Mutational analysis of a minibinder against the tail completion protein gp17

The target is the tail completion protein gp17 from Methanobrevibacter sp., possibly a single domain of it, with the sequence: MVNAKKIYSQLLSNARILEIIPEENIFNSYPSLISQFPCIIFLDENQNDIEYADNKSLATRCSVSIHVFSKKIDGYPTTSEIALVVTEVMNNDFWNCSSNGEVSDPQQDVEHRVLNFNKSILY

The starting design is a helical minibinder of 63 residues: MSEPEKYDEKRLRSLAKLAGLTDEEIRELVRIMREMFRKGNSARKTMKTLVEKIEEIKKRKQQ

Modelled complex:
Amino acid sequence: MVNAKKIYSQLLSNARILEIIPEENIFNSYPSLISQFPCIIFLDENQNDIEYADNKSLATRCSVSIHVFSKKIDGYPTTSEIALVVTEVMNNDFWNCSSNGEVSDPQQDVEHRVLNFNKSILY
Amino acid sequence: MSEPEKYDEKRLRSLAKLAGLTDEEIRELVRIMREMFRKGNSARKTMKTLVEKIEEIKKRKQQ
């Protein structure tokens, strides 16, 4: 089980994140409308990859999706630069980035990027 | 109004330091940024390009 509280705390305690993203624009749930930019939405996705030895579970593999939104307007940061900072924060807690890509967004002038991270947590 | 470009340069330096680039590497990125601005590239395109270069440099250091 992913500790959303820890991820949230790590993002909020990072000065580089807060220089780019207002604290109120970091969410642990996907709203019906993204209206504040730039913002981060992180979604903890449970996955049950269990490593075993000696008849005991040794680890679980957890996944997190991080959605980064900005505007395609001068004065807003690129999602690439936000993603760089987010990745450093997550790597510091031993999350591995498995994918990082820009995705289409139906809202005009919105830049949307999805990062996926995973981590094996030992029991 | 030079402030937008000054602000973007400060952001670039901050990102490059976070990524572990040396002062020499950072100066090179700043030189490229200034040239891209001089050629009329937008701030967004310029930053996107330079972040990609930062990631490229990081990968080389991990070899």
């Amino acid at each position: 089980m992913v500790n959303a509280k820890k991820i949230y705390s790590q993002l909020l305690s990072n000065a580089r994140i807060l220089e780019i993203i207002p604290e109120e624009n970091i969410f642990n749930s996907y709203p019906s409308l993204i209206s504040q930019f730039p913002c981060i939405i992180f979604l903890d996705e449970n996955q049950n990859d269990i490593e075993y030895a000696d008849n005991k579970s040794l680890a679980t593999r957890c996944s997190v999706s991080i959605h980064v939104f900005s505007k395609k307007i001068d004065g807003y940061p690129t999602t690439s630069e936000i993603a760089l900072v987010v990745t450093e924060v997550m790597n510091n807690d031993f999350w591995n980035c498995s994918s990082n890509g820009e995705v289409s967004d139906p809202q005009q002038d919105v830049e949307h990027r999805v990062l996926n991270f995973n981590k094996s947590i030992l029991y | 109004m030079s402030e937008p470009e000054k602000y973007d340069e400060k952001r670039l330096r901050s990102l490059a330091k976070l990524a572990g680039l040396t002062d020499e590497e950072i100066r090179e990125l700043v030189r490229i940024m200034r040239e891209m601005f001089r050629k009329g590239n937008s701030a967004r395109k310029t930053m996107k390009t330079l972040v990609e270069k930062i990631e490229e440099i990081k990968k080389r250091k991990q070899q």

The site has a helical part, including target R16, E19, S80, E81, L84, V85 and E88, and a stretch from K71 to T78, mostly loop, with E111 on a nearby strand. From the binder's first helix, R11 pairs with target E81, while L15 and L18 lie against the helical part. From its third helix, R44 reaches the loop, V51 and I54 rest on the helical part, and K58 pairs with target E88.

None of these binders has been made or assayed, so all structures and binding effects are computed predictions. Each trial mutates the best design so far, called the incumbent, and is compared with it.

Trial 1. The mutation is S to F at position 14, in the first helix, where the serine only grazes target R16 and E19. In this variant, the interaction with the target is predicted to strengthen. F14 lies against target R16, E19 and V85, and binder M47 gains contact with target E81, although binder R44 loses its hydrogen bond to the backbone of target P77. The ring probably covers the valine and the aliphatic stems of the charged residues, a surface that serine is too small to span. F14 is carried forward.

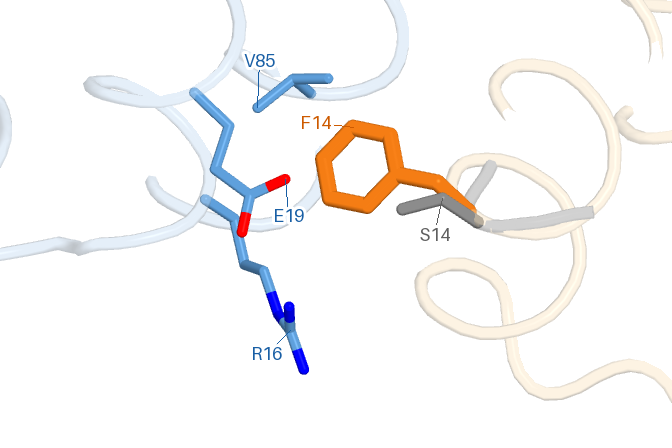
S to F at binder position 14 beside target R16, E19 and V85, with the old side chain in gray, the new one in orange and target residues in blue. Each close-up shows one of several predicted models, with close polar atoms joined by dashes; the text goes by what most predictions agree on, which may be fewer bonds.

Trial 2. The mutations are E to G at position 28 and R to Y at position 44. E28, in the second helix, has no lasting contact with the target. R44 hydrogen-bonds to the backbone of target K71 and Y76, rests on K72 and T78, and forms a salt bridge with E111. The modelled association is weaker than in the incumbent. G28 stays clear of the target. Y44 still touches target K72 and T78 and hydrogen-bonds to E111 and, through backbone, to D74, but the salt bridge and the bonds to K71 and Y76 disappear. Binder F14 and L15 also lose some packing. Removing the charge is a plausible cause, though this trial cannot separate the mutations. Neither is kept.

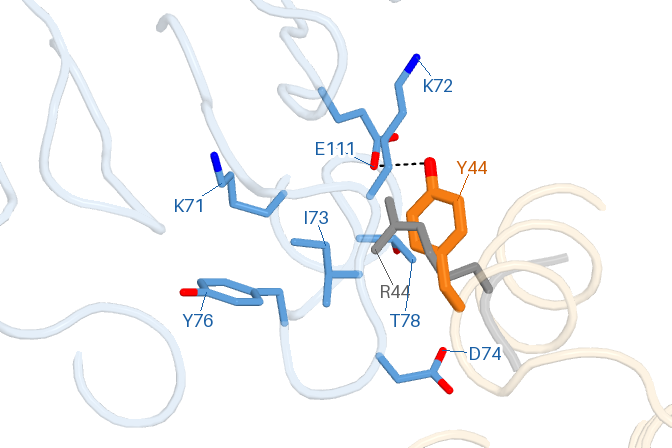
R to Y at binder position 44, with target K71, K72, D74, Y76, T78 and E111.

Trial 3. The mutation is A to V at position 19, in the first helix, where the alanine just brushes target E88. Under this mutation, the interface is expected to become stronger. V19 reaches target L84, as does binder V51. The added methyl groups seem to complete a small hydrophobic cluster around that leucine. The incumbent now carries F14 and V19.

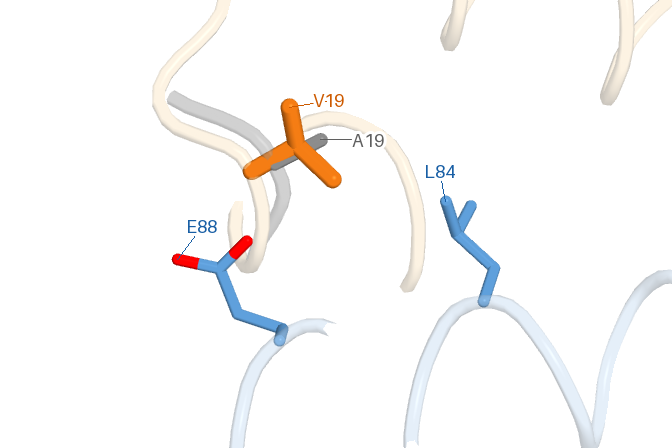
A to V at binder position 19, with target L84 and E88.

Trial 4. The mutations are P to I at position 4, near the start of the first helix, and E to G at position 28. Neither original residue steadily touches the target. After these mutations, the binder is predicted to bind about as before. Neither I4 nor G28 settles against the target, which is consistent with the unchanged outcome. The incumbent stands.

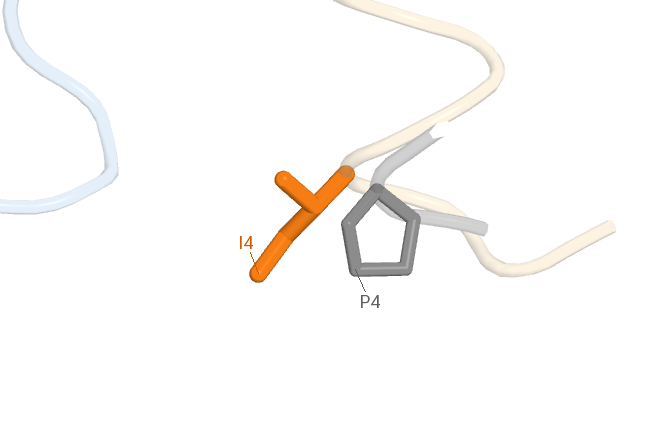
P to I at binder position 4, with no target residue close enough to be drawn.

Trial 5. The mutation is K to M at position 58, in the third helix, where the lysine forms a salt bridge with target E88. The predicted interaction is greatly weakened. The binder can no longer be placed reliably, so no new contacts can be described. Methionine has roughly the reach of lysine without its charge, which suggests that the ion pair is what matters here. K58 stays.

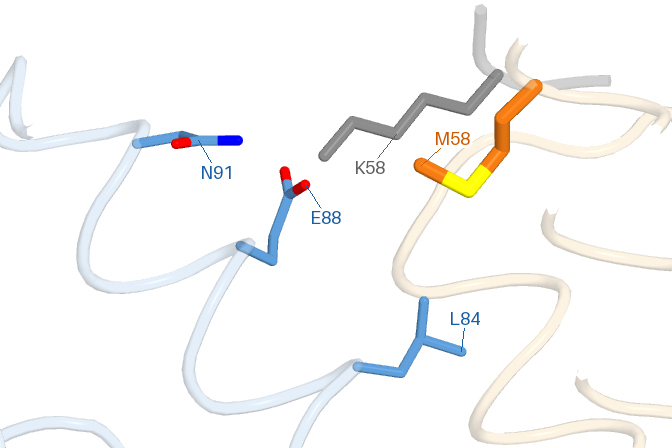
K to M at binder position 58, with target L84, E88 and N91.

Trial 6. The mutation is R to Y at position 44, this time alone, replacing the arginine that links the target's loop backbone to E111. The computed association is far weaker than in the incumbent. Y44 lies against target K72, T78 and E111, and both it and binder A43 form backbone hydrogen bonds with target D74, while binder M47 leaves target E81. These new contacts apparently cannot replace a guanidinium group, which can donate hydrogen bonds to backbone carbonyls while pairing with a carboxylate. Tyrosine thus accounts for a loss without any change at position 28, and R44 stays.

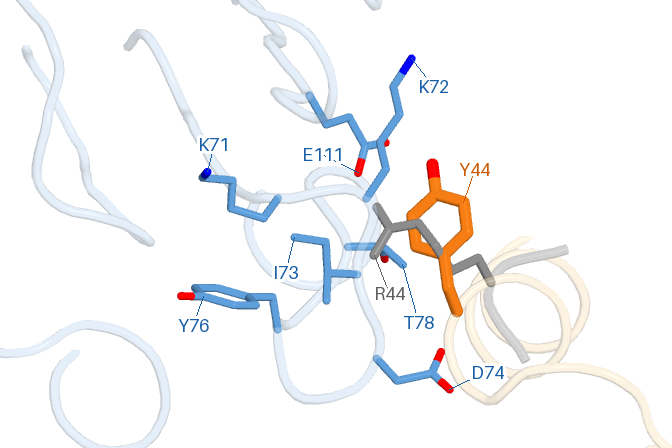
R to Y at binder position 44, shown against target K71, K72, D74, Y76, T78 and E111.

Trial 7. The mutation is V to I at position 51, in the third helix, where the valine sits against target S80, E81 and L84. Under this mutation, the interface is expected to become much weaker. No dependable binding arrangement emerges. Isoleucine adds only one carbon, so the result suggests a close fit against the target helix with no room to spare. V51 is retained.

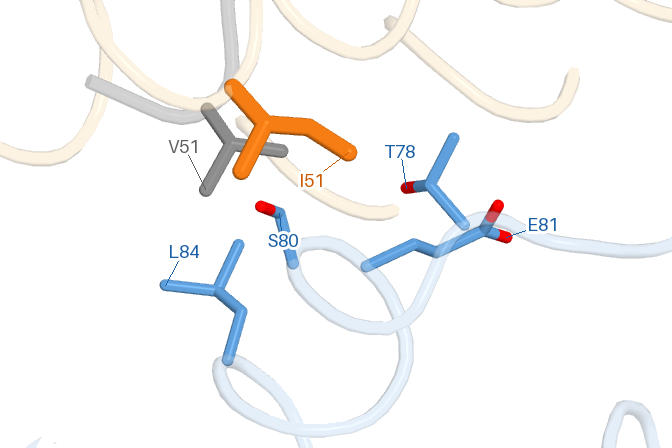
V to I at binder position 51, with target T78, S80, E81 and L84.

Trial 8. The mutation is R to S at position 11, in the first helix, where the arginine forms a salt bridge with target E81. After this mutation, the binder is predicted to bind far more loosely. Its position on the target becomes uncertain. Serine is short and neutral, and presumably leaves the glutamate without its charged partner. R11 stays.

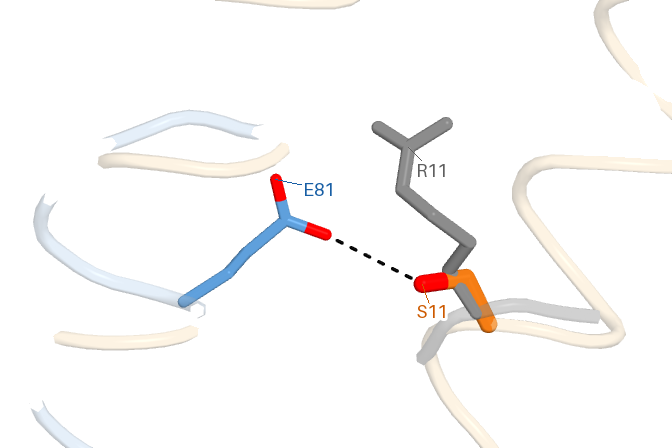
R to S at binder position 11, with target E81.

Trial 9. The mutation is R to E at position 44, where the arginine bonds to the backbone of target K71 and Y76 and pairs with E111. In this variant, the modelled interaction is severely weakened. No trustworthy complex is obtained. A carboxylate cannot donate hydrogen bonds to backbone carbonyls and would probably be repelled by E111. Like the tyrosine result, this points to a need for a positively charged donor, and R44 is retained.

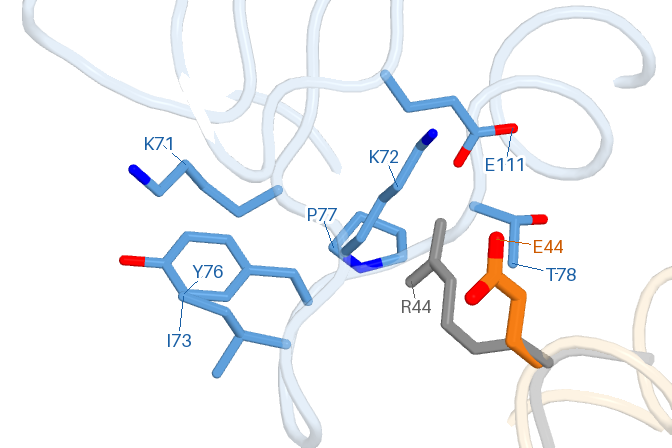
R to E at binder position 44, with target K71, K72, Y76, P77, T78 and E111.

Trial 10. The mutation is V to W at position 19, where the valine contacts target L84. The predicted association is much weaker than in the incumbent. The binder finds no well-defined placement. Since valine improves on alanine, the likely explanation is a space that accepts a modest hydrophobic group but cannot hold an indole ring. V19 stays.

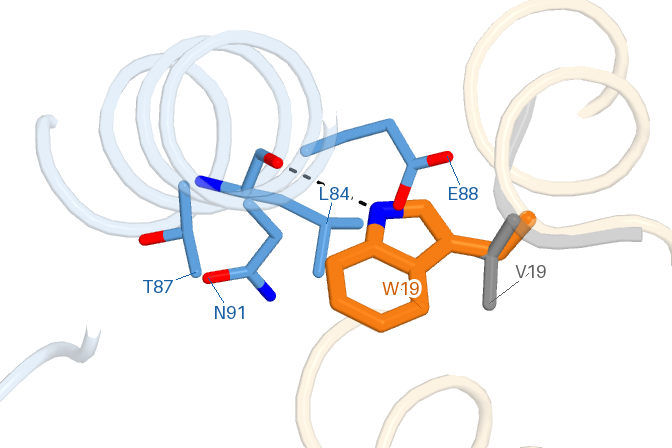
V to W at binder position 19, with target L84, T87, E88 and N91.

Trial 11. The mutations are M to H at position 47 and V to W at position 51, a turn apart on the third helix. M47 rests on target E81, and V51 on S80, E81 and L84. Under these mutations, the interface is expected to become far weaker. The binding geometry is left unresolved. Crowding by tryptophan would agree with the isoleucine result at position 51, but histidine may also contribute, and the two effects cannot be separated. Neither is kept.

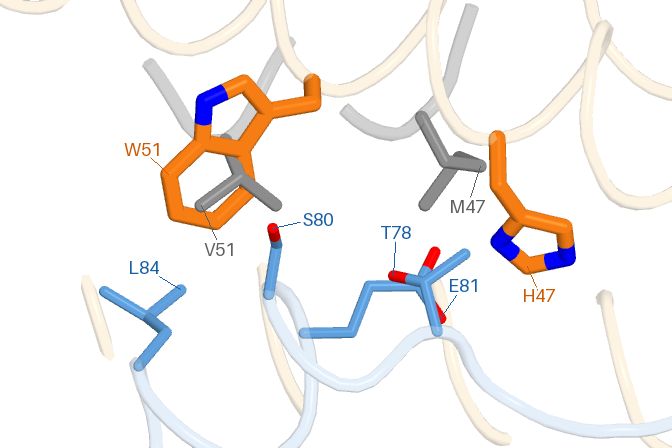
M to H at binder position 47 and V to W at position 51, with target T78, S80, E81 and L84.

Trial 12. The mutation is R to F at position 11, replacing the salt-bridge partner of target E81. After this mutation, the binder is predicted to bind much more loosely. Again it cannot be positioned with confidence. A large nonpolar residue fares poorly just as a small polar one does, so the missing positive charge is the simplest explanation for both. R11 is retained.

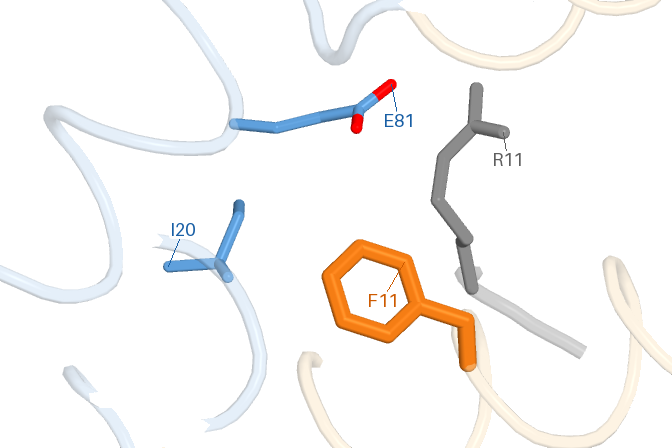
R to F at binder position 11, with target I20 and E81.

Trial 13. The mutations are F to S at position 14 and K to A at position 58. In the incumbent, F14 lies against target E19, and K58 pairs with target E88. The computed interaction is greatly weakened. S14 hydrogen-bonds to target R16, A58 makes no lasting contact, and binder E55 touches target L84 while binder I54 lets go of it. Trials 1 and 5 suggest that losing the ring and losing the charge are both costly, although their shares here are unknown. The incumbent stands.

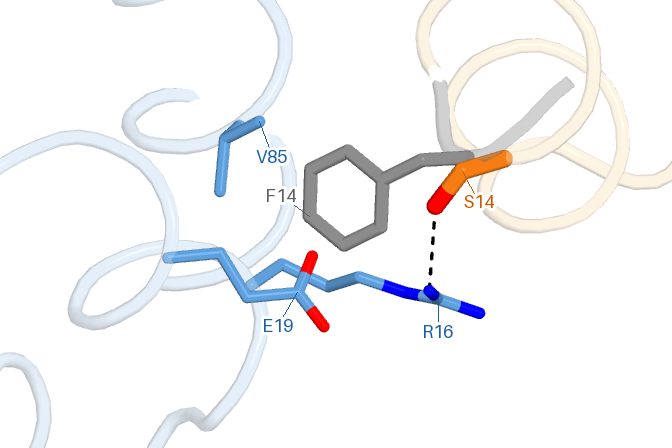
F to S at binder position 14, with target R16, E19 and V85.

Trial 14. The mutation is F to N at position 14, removing the ring that rests on target E19. In this variant, the modelled association is weaker than in the incumbent. N14 holds no steady contact, despite the charged residues nearby. Together with the serine results, this suggests that the patch rewards broad nonpolar coverage more than hydrogen-bonding ability. F14 stays.

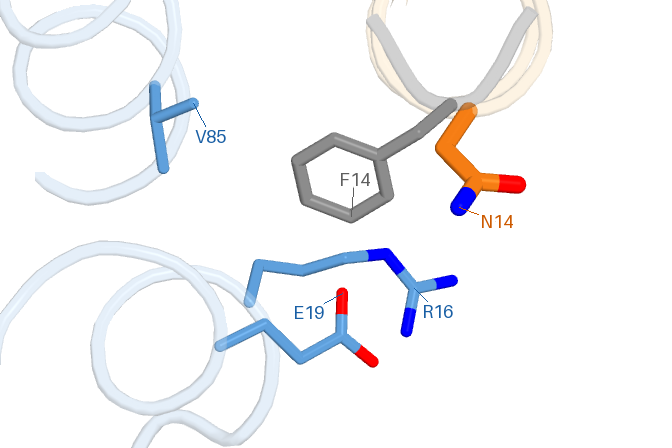
F to N at binder position 14, with target R16, E19 and V85.

Trial 15. The mutation is K to A at position 10, in the first helix, where the lysine has no persistent contact with the target. Under this mutation, the interface is expected to become weaker. A10 makes no contact either, and binder V51 loses its contact with target L84. The contacts do not clearly explain the result, although a positive charge might help at long range near so acidic a site. K10 is retained.

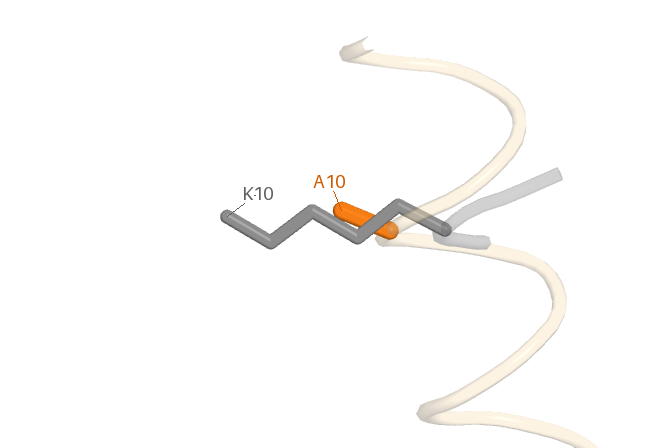
K to A at binder position 10, with no target residue close enough to be drawn.

Trial 16. The mutations are P to I at position 4, in the first helix, and A to G at position 43, in the third. Neither original residue steadily touches the target. After these mutations, the binder is predicted to bind more tightly. I4 now rests on target D74, and G43 skims it. Binder R11 gains contact with target P77, and binder R44 forms a backbone hydrogen bond with D74. Meanwhile binder K48 loses a salt bridge with target E102, and binder V51 and I54 lose contact with target L84. Removing the methyl group at position 43 may let the binder settle closer to the loop, bringing I4 within a reach it lacks in trial 4. Neither mutation is tested alone, however, so the gain belongs to the pair, and both are kept.

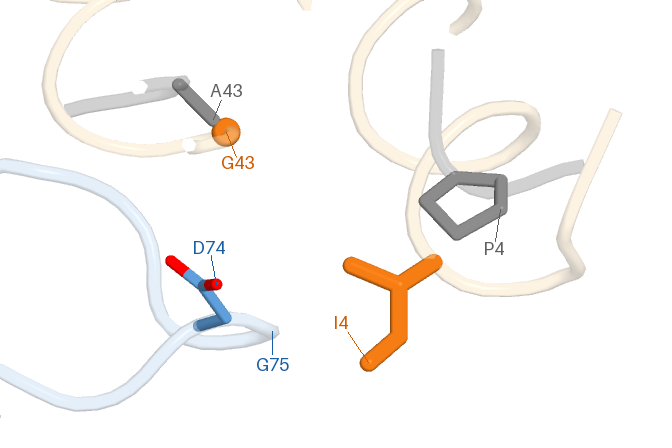
P to I at binder position 4 and A to G at position 43, with target D74 and G75.

The best design overall is that of trial 16, which differs from the start by I4, F14, V19 and G43. It is predicted to bind far better than the starting design, through a confidently modelled interface.

Its sequence is: MSEIEKYDEKRLRFLAKLVGLTDEEIRELVRIMREMFRKGNSGRKTMKTLVEKIEEIKKRKQQ

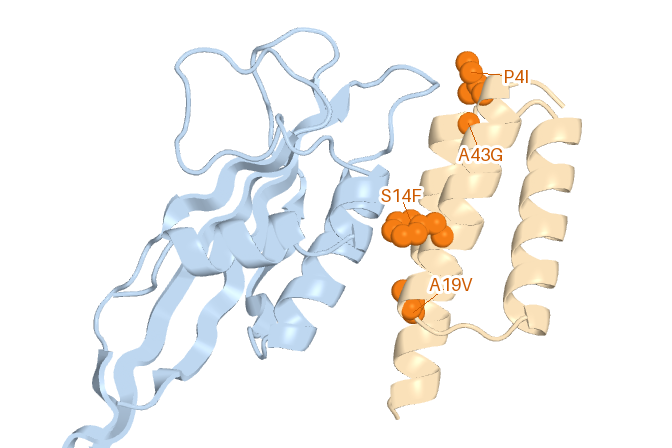
The whole final complex, with the target in pale blue, the binder in pale orange and the side chains that differ from the start as orange spheres.

For this target, the predictions favor a binder that holds the acidic residues with positive charges: R11 for target E81, K58 for target E88, and R44 for target E111 and the backbone of the adjacent loop. They also favor nonpolar side chains of well-matched size on the helical part of the site, with a broad ring at binder position 14 over target R16, E19 and V85, valine at position 19 beside target L84, and valine at position 51 against target S80 and E81. Binder L15 and L18 add to this packing but are never varied. Near target D74, I4 and G43 are favored as a pair, and K10 is preferred to alanine although it makes no steady contact. The predictions argue against removing the charge at positions 11, 44 or 58, placing a small polar residue at position 14, introducing tryptophan at position 19, or enlarging position 51 even slightly.